# Antibody variants against a RelE/ParE family toxin

Target, a bacterial type II toxin-antitoxin system toxin of the RelE/ParE family: MTENTRPIGWVRAARKALAAFPPVVQDRINSALTIAAEGSKADIAKPLTGLGPRVMQVAVRYRTDTYRAVYTTEFKEELWVLHAFKKKSKKGVRTPRLEVELLRARLGHLRLELRK

Starting antibody Fv, heavy and light variable domains: VH: QVQLVQSGAEVKKPGSSVKVSCKASGGFFRGYFIGWVRQAPGQGLEWVGSVLPLYGVTNYARKFQGRVTITADKSSNIAYMELTSLRFEDTAVYYCARDKNRYVYYNGKFISHPFDVWGQGTTVTVSS VL: QSALTQPPSASGSPGQSVTISCTGTYNDDDDDVYFSWYQQHAGKVPKLMIFEVYRRPSGVPDRFSGSKSGNTASLTVSGLQAEDEADYYCSSTDISSASLVFGGGTKLTVL

The predicted pose of the binder on its target:
């Protein structure tokens, strides 16, 4: 029974980045996050290589760009959005090393802050 | 769906305290911000403060800092707002509300998003 | 500053469009400053109409729309109907102070 949806927590920088995306992209990403908060996985969500199976990436193509949002399901009672960014479509589909390093740092910081 | 049910009306004297309860039923409680918003007669909405029960985080409007305490009991799904040193201008309807399961973390702070589920309101009257 | 300024009243005839403004006095250039709008009929609890500047909760008609330019958010009600007569409040948050604020409210009258 799915009586409750997990709340969605946002690292501020991730929310700020999402807010700058085109509205149609924001809506598609938010729909995918809603599915994840309900305990499922959107078709456009895939595990992010190098950060374990609980770190997921949503990718949305729009015009010449791909927009991405990265979330984690490692916390039992909420879903956390760690990062959002834009990438030119012609640069391939892999997450750059620099973004992975940023995500690792944010995830580590979040773990320390959310100790219960 | 989640419903928020508040305690009954209160009549209080100046200088006393009031504690209003807000019980959530039919939905998730401790992972959402529960906020308190008041409305004096003929006036607009005024945020008093909020609590995120899961992490024990509280935020208070500066106007009420020092006079308000907002707490939550995660096991019973009840949030409380206590306002002390009551004044005549504290006469208002006090609403509890649950946020839209979206909140932001920044520099050790959690901030509530807009409220989409509202309690029925509790009238607090301060009179001599 | 976290103050939000709304006109105290607005009016329109059935079928017309009305726009209610909400102006902050702090820096709103940040894309993560989100505005919300609430409708309150007399004697009733507030109802969320718009969140995150332009998004509608399920069940809110698409004739309610929101937008933002600079430090001013706008609620537009198109195809005005008698039941739209209510008080309307904007709100926003100041993330750095973890504060939430409401505007003073706008009484919308349908003529």
């Amino acid at each position: 029974m799915t009586e409750n949806t997990r709340p969605i927590g946002w690292v501020r920088a991730a929310r700020k980045a999402l807010a700058a995306f085109p509205p149609v992209v924001q809506d598609r990403i938010n729909s995918a996050l809603t599915i994840a908060a309900e305990g499922s996985k959107a078709d456009i969500a895939k595990p992010l290589t190098g950060l374990g199976p609980r770190v997921m990436q949503v990718a949305v193509r729009y015009r010449t760009d791909t927009y991405r949002a990265v979330y984690t399901t490692e916390f039992k009672e909420e879903l956390w959005v760690l990062h959002a960014f834009k990438k030119k479509s012609k640069k391939g589909v892999r997450t750059p090393r620099l973004e992975v390093e940023l995500l690792r740092a944010r995830l580590g910081h979040l773990r320390l802050e959310l100790r219960k | 769906q989640v419903q928020l049910v508040q305690s009954g009306a209160e009549v209080k004297k100046p200088g006393s305290s009031v504690k209003v309860s807000c019980k959530a039923s039919g939905g998730f409680f401790r992972g959402y911000f529960i906020g308190w918003v008041r409305q004096a007669p003929g006036q607009g909405l005024e945020w008093v403060g909020s609590v995120l029960p899961l992490y024990g985080v509280t935020n208070y409007a500066r106007k009420f800092q020092g006079r308000v305490t907002i707490t939550a009991d995660k096991s019973s799904n009840i949030a409380y707002m206590e306002l002390t040193s009551l004044r005549f201008e504290d006469t208002a309807v006090y609403y509890c509300a649950r946020d839209k399961n979206r909140y932001v973390y920044y520099n050790g702070k959690f901030i509530s998003h807009p409220f989409d589920v509202w309690g029925q309101g509790t009238t607090v009257t301060v009179s001599s | 500053q976290s103050a939000l300024t709304q006109p105290p009243s607005a009016s329109g005839s059935p079928g017309q469009s009305v726009t209610i403004s909400c102006t902050g006095t702090y820096n709103d250039d940040d894309d993560d400053v989100y505005f919300s709008w609430y409708q309150q009929h007399a004697g009733k609890v507030p109802k969320l109409m718009i969140f995150e500047v332009y998004r509608r909760p399920s069940g809110v008609p698409d004739r309610f729309s929101g937008s933002k330019s600079g430090n001013t958010a706008s609620l537009t009600v198109s195809g005005l109907q008698a039941e739209d007569e209510a008080d309307y409040y904007c709100s926003s948050t100041d993330i750095s102070s973890a504060s939430l604020v409401f505007g003073g409210g706008t009484k919308l009258t349908v003529l």

The site centered on the target strand from I8 to V11, flanked on one side by E77, E78, W80, E113 and L114 and on the other by a basic helix bearing R12, R15 and K16. In the starting design, CDR-H3 ran along the strand and formed backbone hydrogen bonds with it. The other heavy-chain loops reached toward the target's E77 and E78, while CDR-L1 faced the helix.

All structures, and the effect of every sequence change, were computed rather than measured. Each variant was compared with the baseline, the best design up to that point. Numbering is sequential along each chain.

## 1. Heavy-chain Y55S

Heavy-chain Y55, in CDR-H2, hydrogen-bonded to the target's E78 and lay against its E78, L114 and K116. For the Y55S variant, predicted binding deteriorated, and the baseline was kept.

No reliable pose emerged. Serine retains a hydroxyl but is probably too short to reach the glutamate or cover the leucine as the ring had.

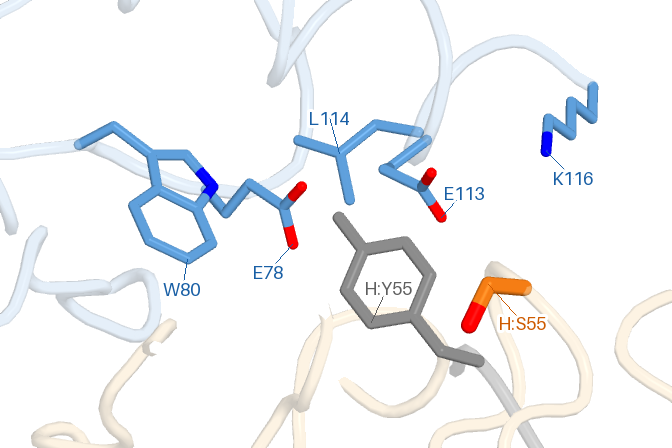
Heavy-chain Y55S beside target E78, L114 and K116, with the old side chain in gray, the new one in orange and target residues in blue. These views use one predicted model apiece and draw its polar contacts as dashes; the discussion ignores those that don't recur across predictions.

## 2. Heavy-chain G31D + light-chain Y54H

Heavy-chain G31, in CDR-H1, only grazed the target's P7. Light-chain Y54, in CDR-L2, rested on the target's P23 and hydrogen-bonded to its Q26. For predicted binding, the pair was very harmful, and neither replacement was kept.

The variant could not be placed on the target with confidence. Aspartate adds bulk and charge where there was no side chain, and histidine shortens the tyrosine's reach, but this variant could not separate the two effects.

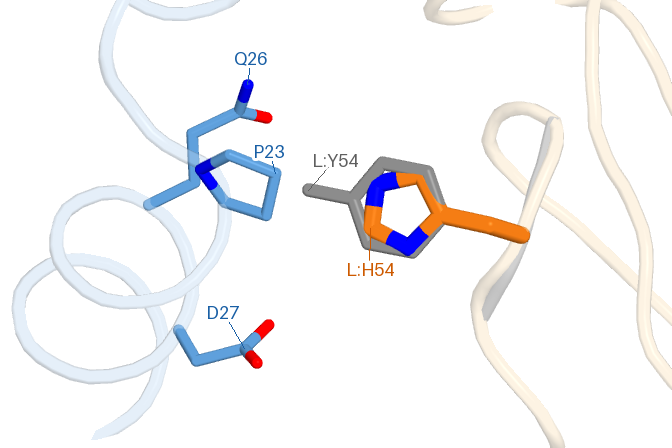
Light-chain Y54H near target P23, Q26 and D27, with the variant overlaid on the baseline's pose.

## 3. Light-chain Y54H

Here light-chain Y54, with its contacts to target P23 and Q26, was replaced alone. The variant was predicted to bind about as well as the baseline, which stayed in place.

The histidine merely brushed the target's Q26 and D27, so the tyrosine's contacts appeared dispensable. This implicated heavy-chain G31D, alone or in combination, in the preceding loss. That position may have little room near the target's P7, or may need glycine's backbone freedom.

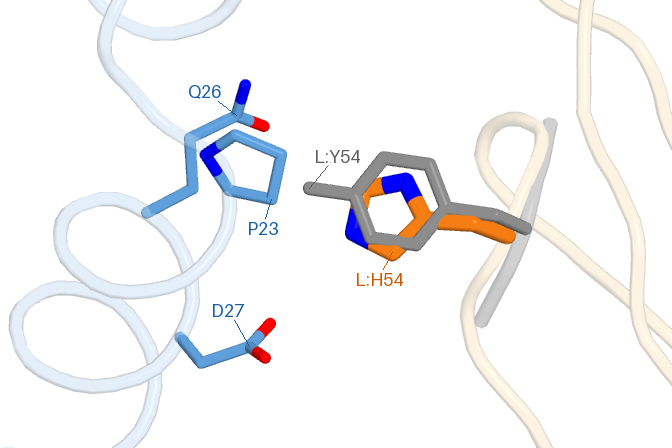
Light-chain Y54H near target P23, Q26 and D27.

## 4. Heavy-chain Y103R + light-chain R55K

Heavy-chain Y103, in CDR-H3, packed against the target's P7, G9 and W80 and shared backbone hydrogen bonds with its I8 and W10. Light-chain R55 lay against the target's N30. For this variant, modelled binding deteriorated sharply, and both replacements were dropped.

There was no dependable pose to inspect. Exchanging an aromatic ring for a flexible, charged chain on a largely nonpolar patch seemed more disruptive than exchanging arginine for lysine, but neither replacement was tested alone.

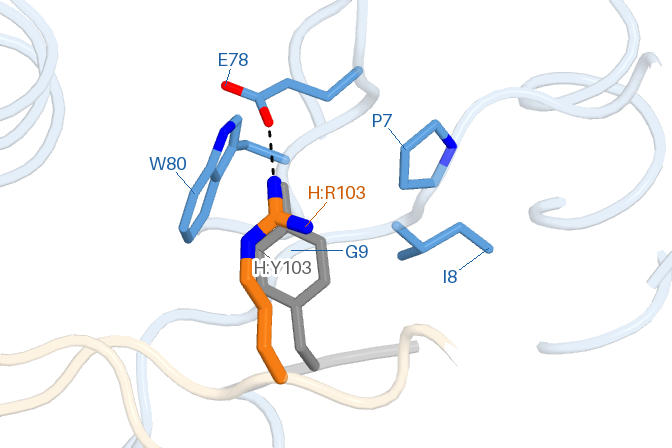
Heavy-chain Y103R among target P7, I8, G9, E78 and W80.

## 5. Light-chain D30S

Light-chain D30, in CDR-L1, formed salt bridges with the target's R12 and K16. For predicted binding, D30S was inconsequential, and it was not adopted.

The serine made no lasting contact, while heavy-chain N101 gained a hydrogen bond to the backbone of target R6. Surface salt bridges often contribute little because water competes for the charges, and neighboring light-chain aspartates may have made this one redundant.

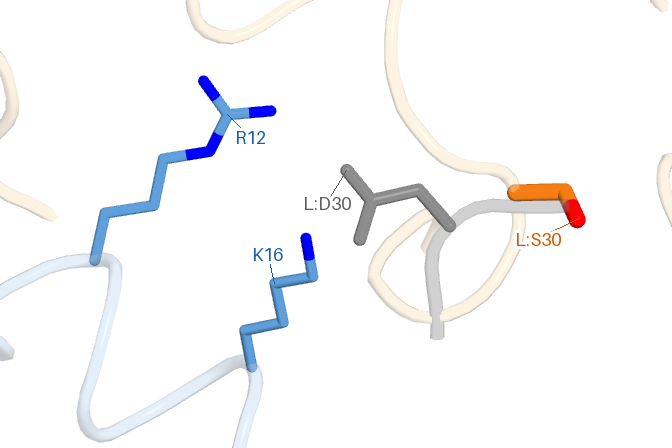
Light-chain D30S near target R12 and K16.

## 6. Light-chain I95W

Light-chain I95, in CDR-L3, lay against the target's R12. The I95W variant was expected to bind much like the baseline and did not displace it.

Tryptophan packed on the same arginine. Elsewhere, heavy-chain R102 and V104 met the target's W10, and light-chain E52 formed a salt bridge with its R15. The position evidently had room for a larger side chain, but the added contacts brought no clear benefit.

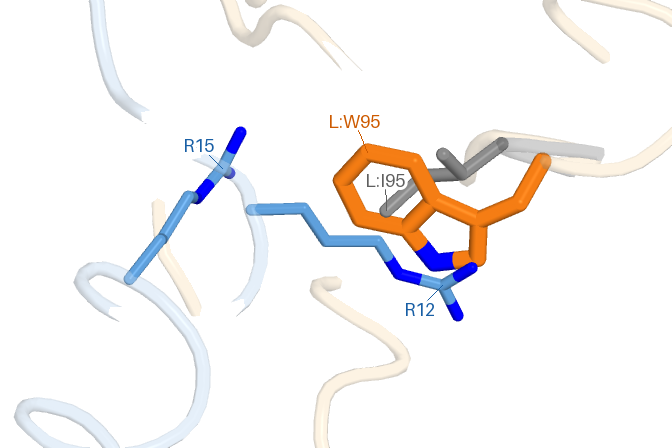
Light-chain I95W near target R12 and R15.

## 7. Heavy-chain F28T

Heavy-chain F28, in CDR-H1, packed against N4 near the target's amino terminus. For the F28T variant, computed binding persisted essentially unchanged, and the baseline stood.

Threonine had no steady partner, though salt bridges appeared between heavy-chain R98 and target E3 and between light-chain E52 and target R15. A ring resting on a possibly mobile terminal loop may have had little to contribute.

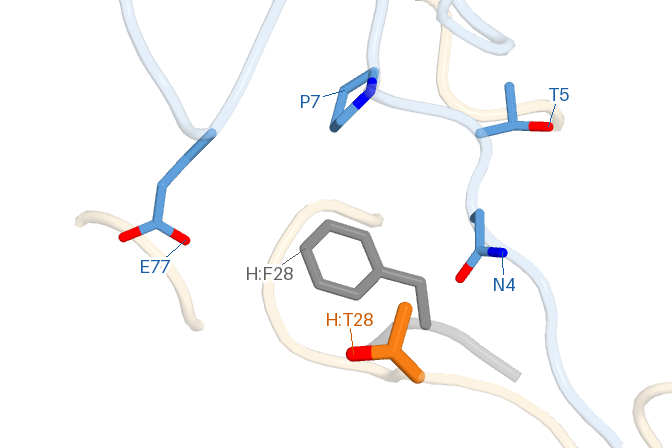
Heavy-chain F28T near target N4, T5, P7 and E77.

## 8. Light-chain D30S + Y34N

Light-chain D30 paired with the target's R12 and K16, and light-chain Y34 covered its R15 and A19. Together the replacements made little difference to predicted binding and were not carried forward.

CDR-L1 redistributed its contacts. Light-chain S30 hydrogen-bonded to the backbone of target R12, and light-chain N34 and V33 packed on target R15. Light-chain D31 gained a salt bridge to that same arginine, while light-chain D32 lost its contacts with target R12 and K16. Heavy-chain N101 again reached the backbone of target R6. The acidic loop seemed to have more than one way of meeting the basic helix.

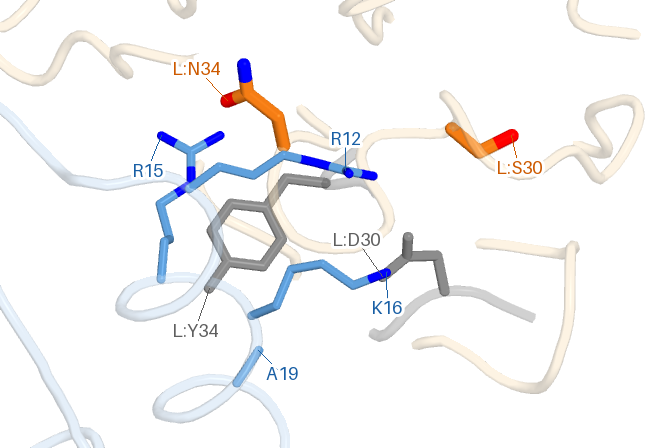
Light-chain D30S + Y34N facing target R12, R15, K16 and A19.

## 9. Heavy-chain Y55S + light-chain D32N

Heavy-chain Y55 contacted the target's E78, L114 and K116. Light-chain D32 formed a salt bridge with the target's R12 and lay against its K16. The variant was predicted to bind far more loosely than the baseline and was set aside.

Its placement on the target was uncertain. Y55S alone had caused a smaller loss, so removing a negative charge opposite the basic helix may have compounded the damage. D32N was not tested by itself, however, and the aspartate's contacts had disappeared in variant 8 without a net cost.

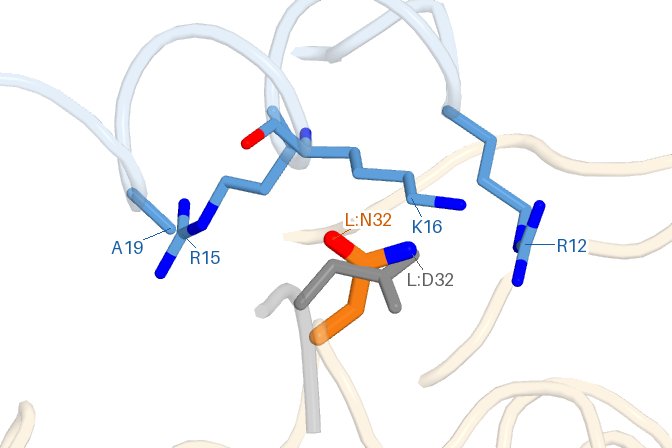
Light-chain D32N facing target R12, R15, K16 and A19.

## 10. Light-chain Y34V

Light-chain Y34 lay across R15 and A19 of the target helix. For the Y34V variant, predicted binding weakened, so the tyrosine stayed.

No trustworthy pose was obtained. Loss of the ring was an incomplete explanation, since asparagine had been tolerated here alongside D30S. Valine, branched close to the backbone and lacking a polar group, may suit the loop or the nearby target arginine less well than either.

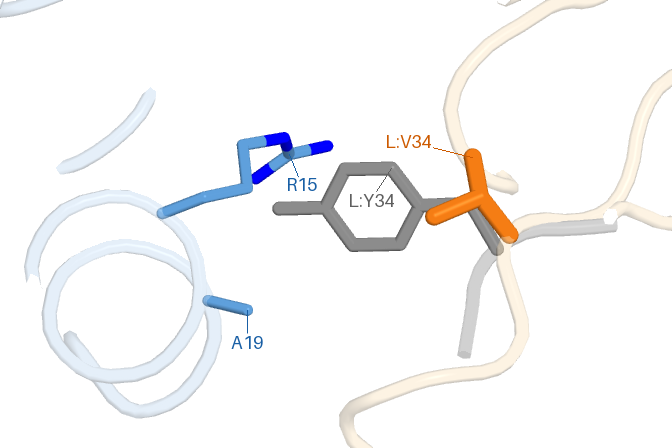
Light-chain Y34V near target R15 and A19.

## 11. Heavy-chain F28W

Heavy-chain F28, which rested on the target's N4, was replaced with a larger aromatic residue. For modelled binding, F28W was neutral, and the baseline was retained.

Tryptophan spread over the target's N4, R6, P7 and E77. With threonine and tryptophan both performing like phenylalanine, the extent of contact at this position appeared to matter little.

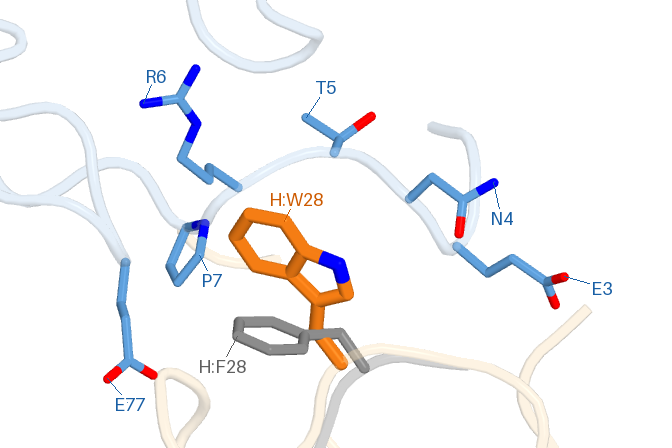
Heavy-chain F28W near target N4, R6, P7 and E77.

## 12. Heavy-chain N101G

Heavy-chain N101, in CDR-H3, pressed against the target's P7 and shared a backbone hydrogen bond with its I8. The N101G variant was predicted to bind far more tightly and became the baseline.

Glycine kept the backbone bond and gave up the packing on the proline. The contacts alone did not explain so large a gain. Removing the side chain may have relieved crowding, or allowed a backbone conformation better suited to pairing with the target strand.

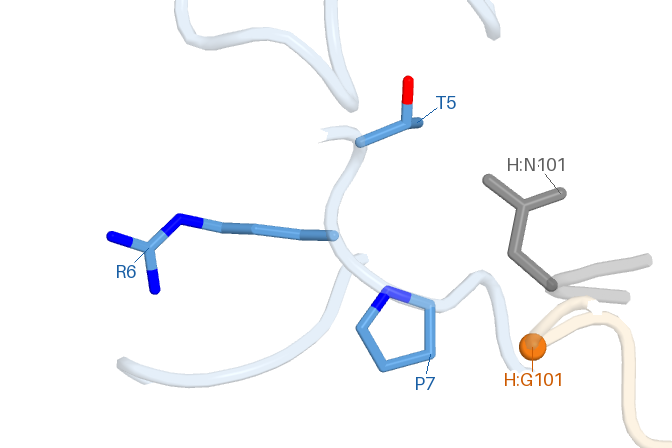
Heavy-chain N101G beside target T5, R6 and P7.

## 13. Heavy-chain R102Q + D116H

In the new baseline, heavy-chain R102 only skimmed the target's I8, W10, R15 and N30, and heavy-chain D116, also in CDR-H3, had no steady target contact. For this variant, predicted binding improved, and both replacements joined N101G in the baseline.

Heavy-chain Q102 packed against the target's I8 and hydrogen-bonded to its W10, while heavy-chain H116 remained out of contact. A shorter, neutral side chain may fit better beside the strand and avoid repulsion from target R15. D116H could also have acted through loop shape, so the gain could not be assigned to either alone.

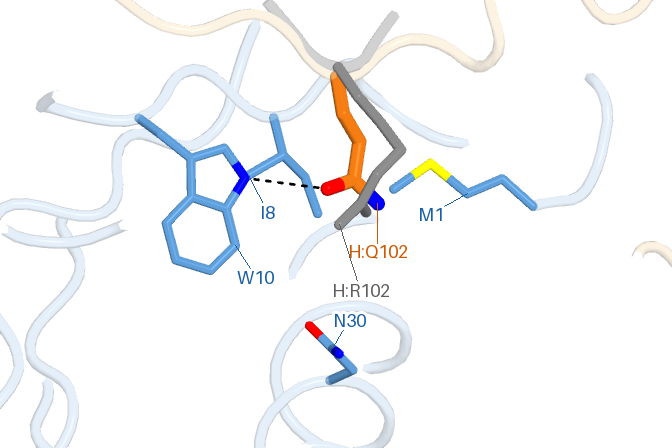
Heavy-chain R102Q near target I8, W10 and N30.

## 14. Light-chain Y54W

Light-chain Y54 now contacted the target through a hydrogen bond to Q26. For expected binding, Y54W was of little consequence, and it was left out.

Tryptophan lost that bond and packed on the target's P23 instead. As with histidine earlier, the result suggested a peripheral position that accepted different rings.

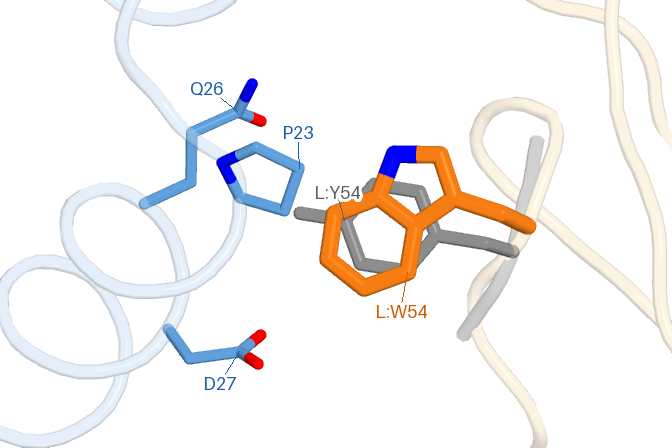
Light-chain Y54W near target P23, Q26 and D27.

## 15. Heavy-chain Y55H

Heavy-chain Y55 hydrogen-bonded to the target's E78 and packed against its E78 and L114. The Y55H variant was predicted to bind more tightly than the baseline and replaced it.

Histidine preserved those contacts. Heavy-chain Y103 gained a hydrogen bond to target E78 and packing on target P7, heavy-chain F28 shifted from target E3 to P7, and heavy-chain V104 lost contact with target R15. Unlike serine, the smaller ring apparently still reached its partners, and it may have left room for heavy-chain Y103 to approach the glutamate.

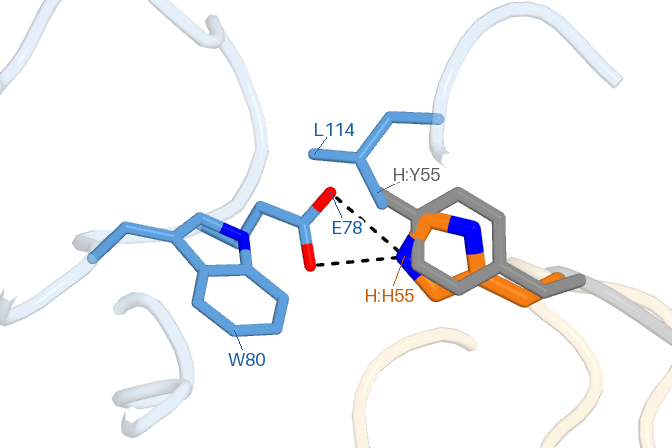
Heavy-chain Y55H beside target E78, W80 and L114.

## The resulting design

The best design carried heavy-chain Y55H + N101G + R102Q + D116H with the original light chain. It was predicted to bind far better than the starting design, with a confidently modelled interface.

Final sequence: VH: QVQLVQSGAEVKKPGSSVKVSCKASGGFFRGYFIGWVRQAPGQGLEWVGSVLPLHGVTNYARKFQGRVTITADKSSNIAYMELTSLRFEDTAVYYCARDKGQYVYYNGKFISHPFHVWGQGTTVTVSS VL: QSALTQPPSASGSPGQSVTISCTGTYNDDDDDVYFSWYQQHAGKVPKLMIFEVYRRPSGVPDRFSGSKSGNTASLTVSGLQAEDEADYYCSSTDISSASLVFGGGTKLTVL

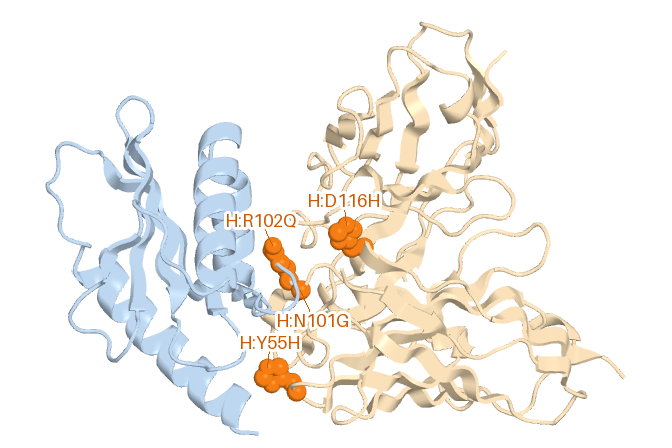
The final complex, with the target in pale blue, the binder in pale orange and side chains that differ from the start as orange spheres.

## What this target wants from a binder

The predictions favored a CDR-H3 that paired its backbone with the target's I8, W10 and R12 through heavy-chain positions 101, 103 and 105. Glycine at 101 gave the largest gain, and glutamine at 102 helped in combination with heavy-chain D116H. Aromatic heavy-chain Y103, Y105 and F110 covered the target's W80 and its surroundings, though none was tested alone. Heavy-chain position 55 favored a hydrogen-bonding ring against target E78 and L114, with histidine ahead of tyrosine.

The target's basic helix was met by acidic light-chain D31, D32 and E52 and by light-chain Y34. Heavy-chain position 28 and light-chain positions 30, 54 and 95 tolerated the replacements tried, without gain. The predictions argued against serine at heavy-chain 55 and valine at light-chain 34 and, less certainly because they came in pairs, against heavy-chain G31D and Y103R and light-chain D32N.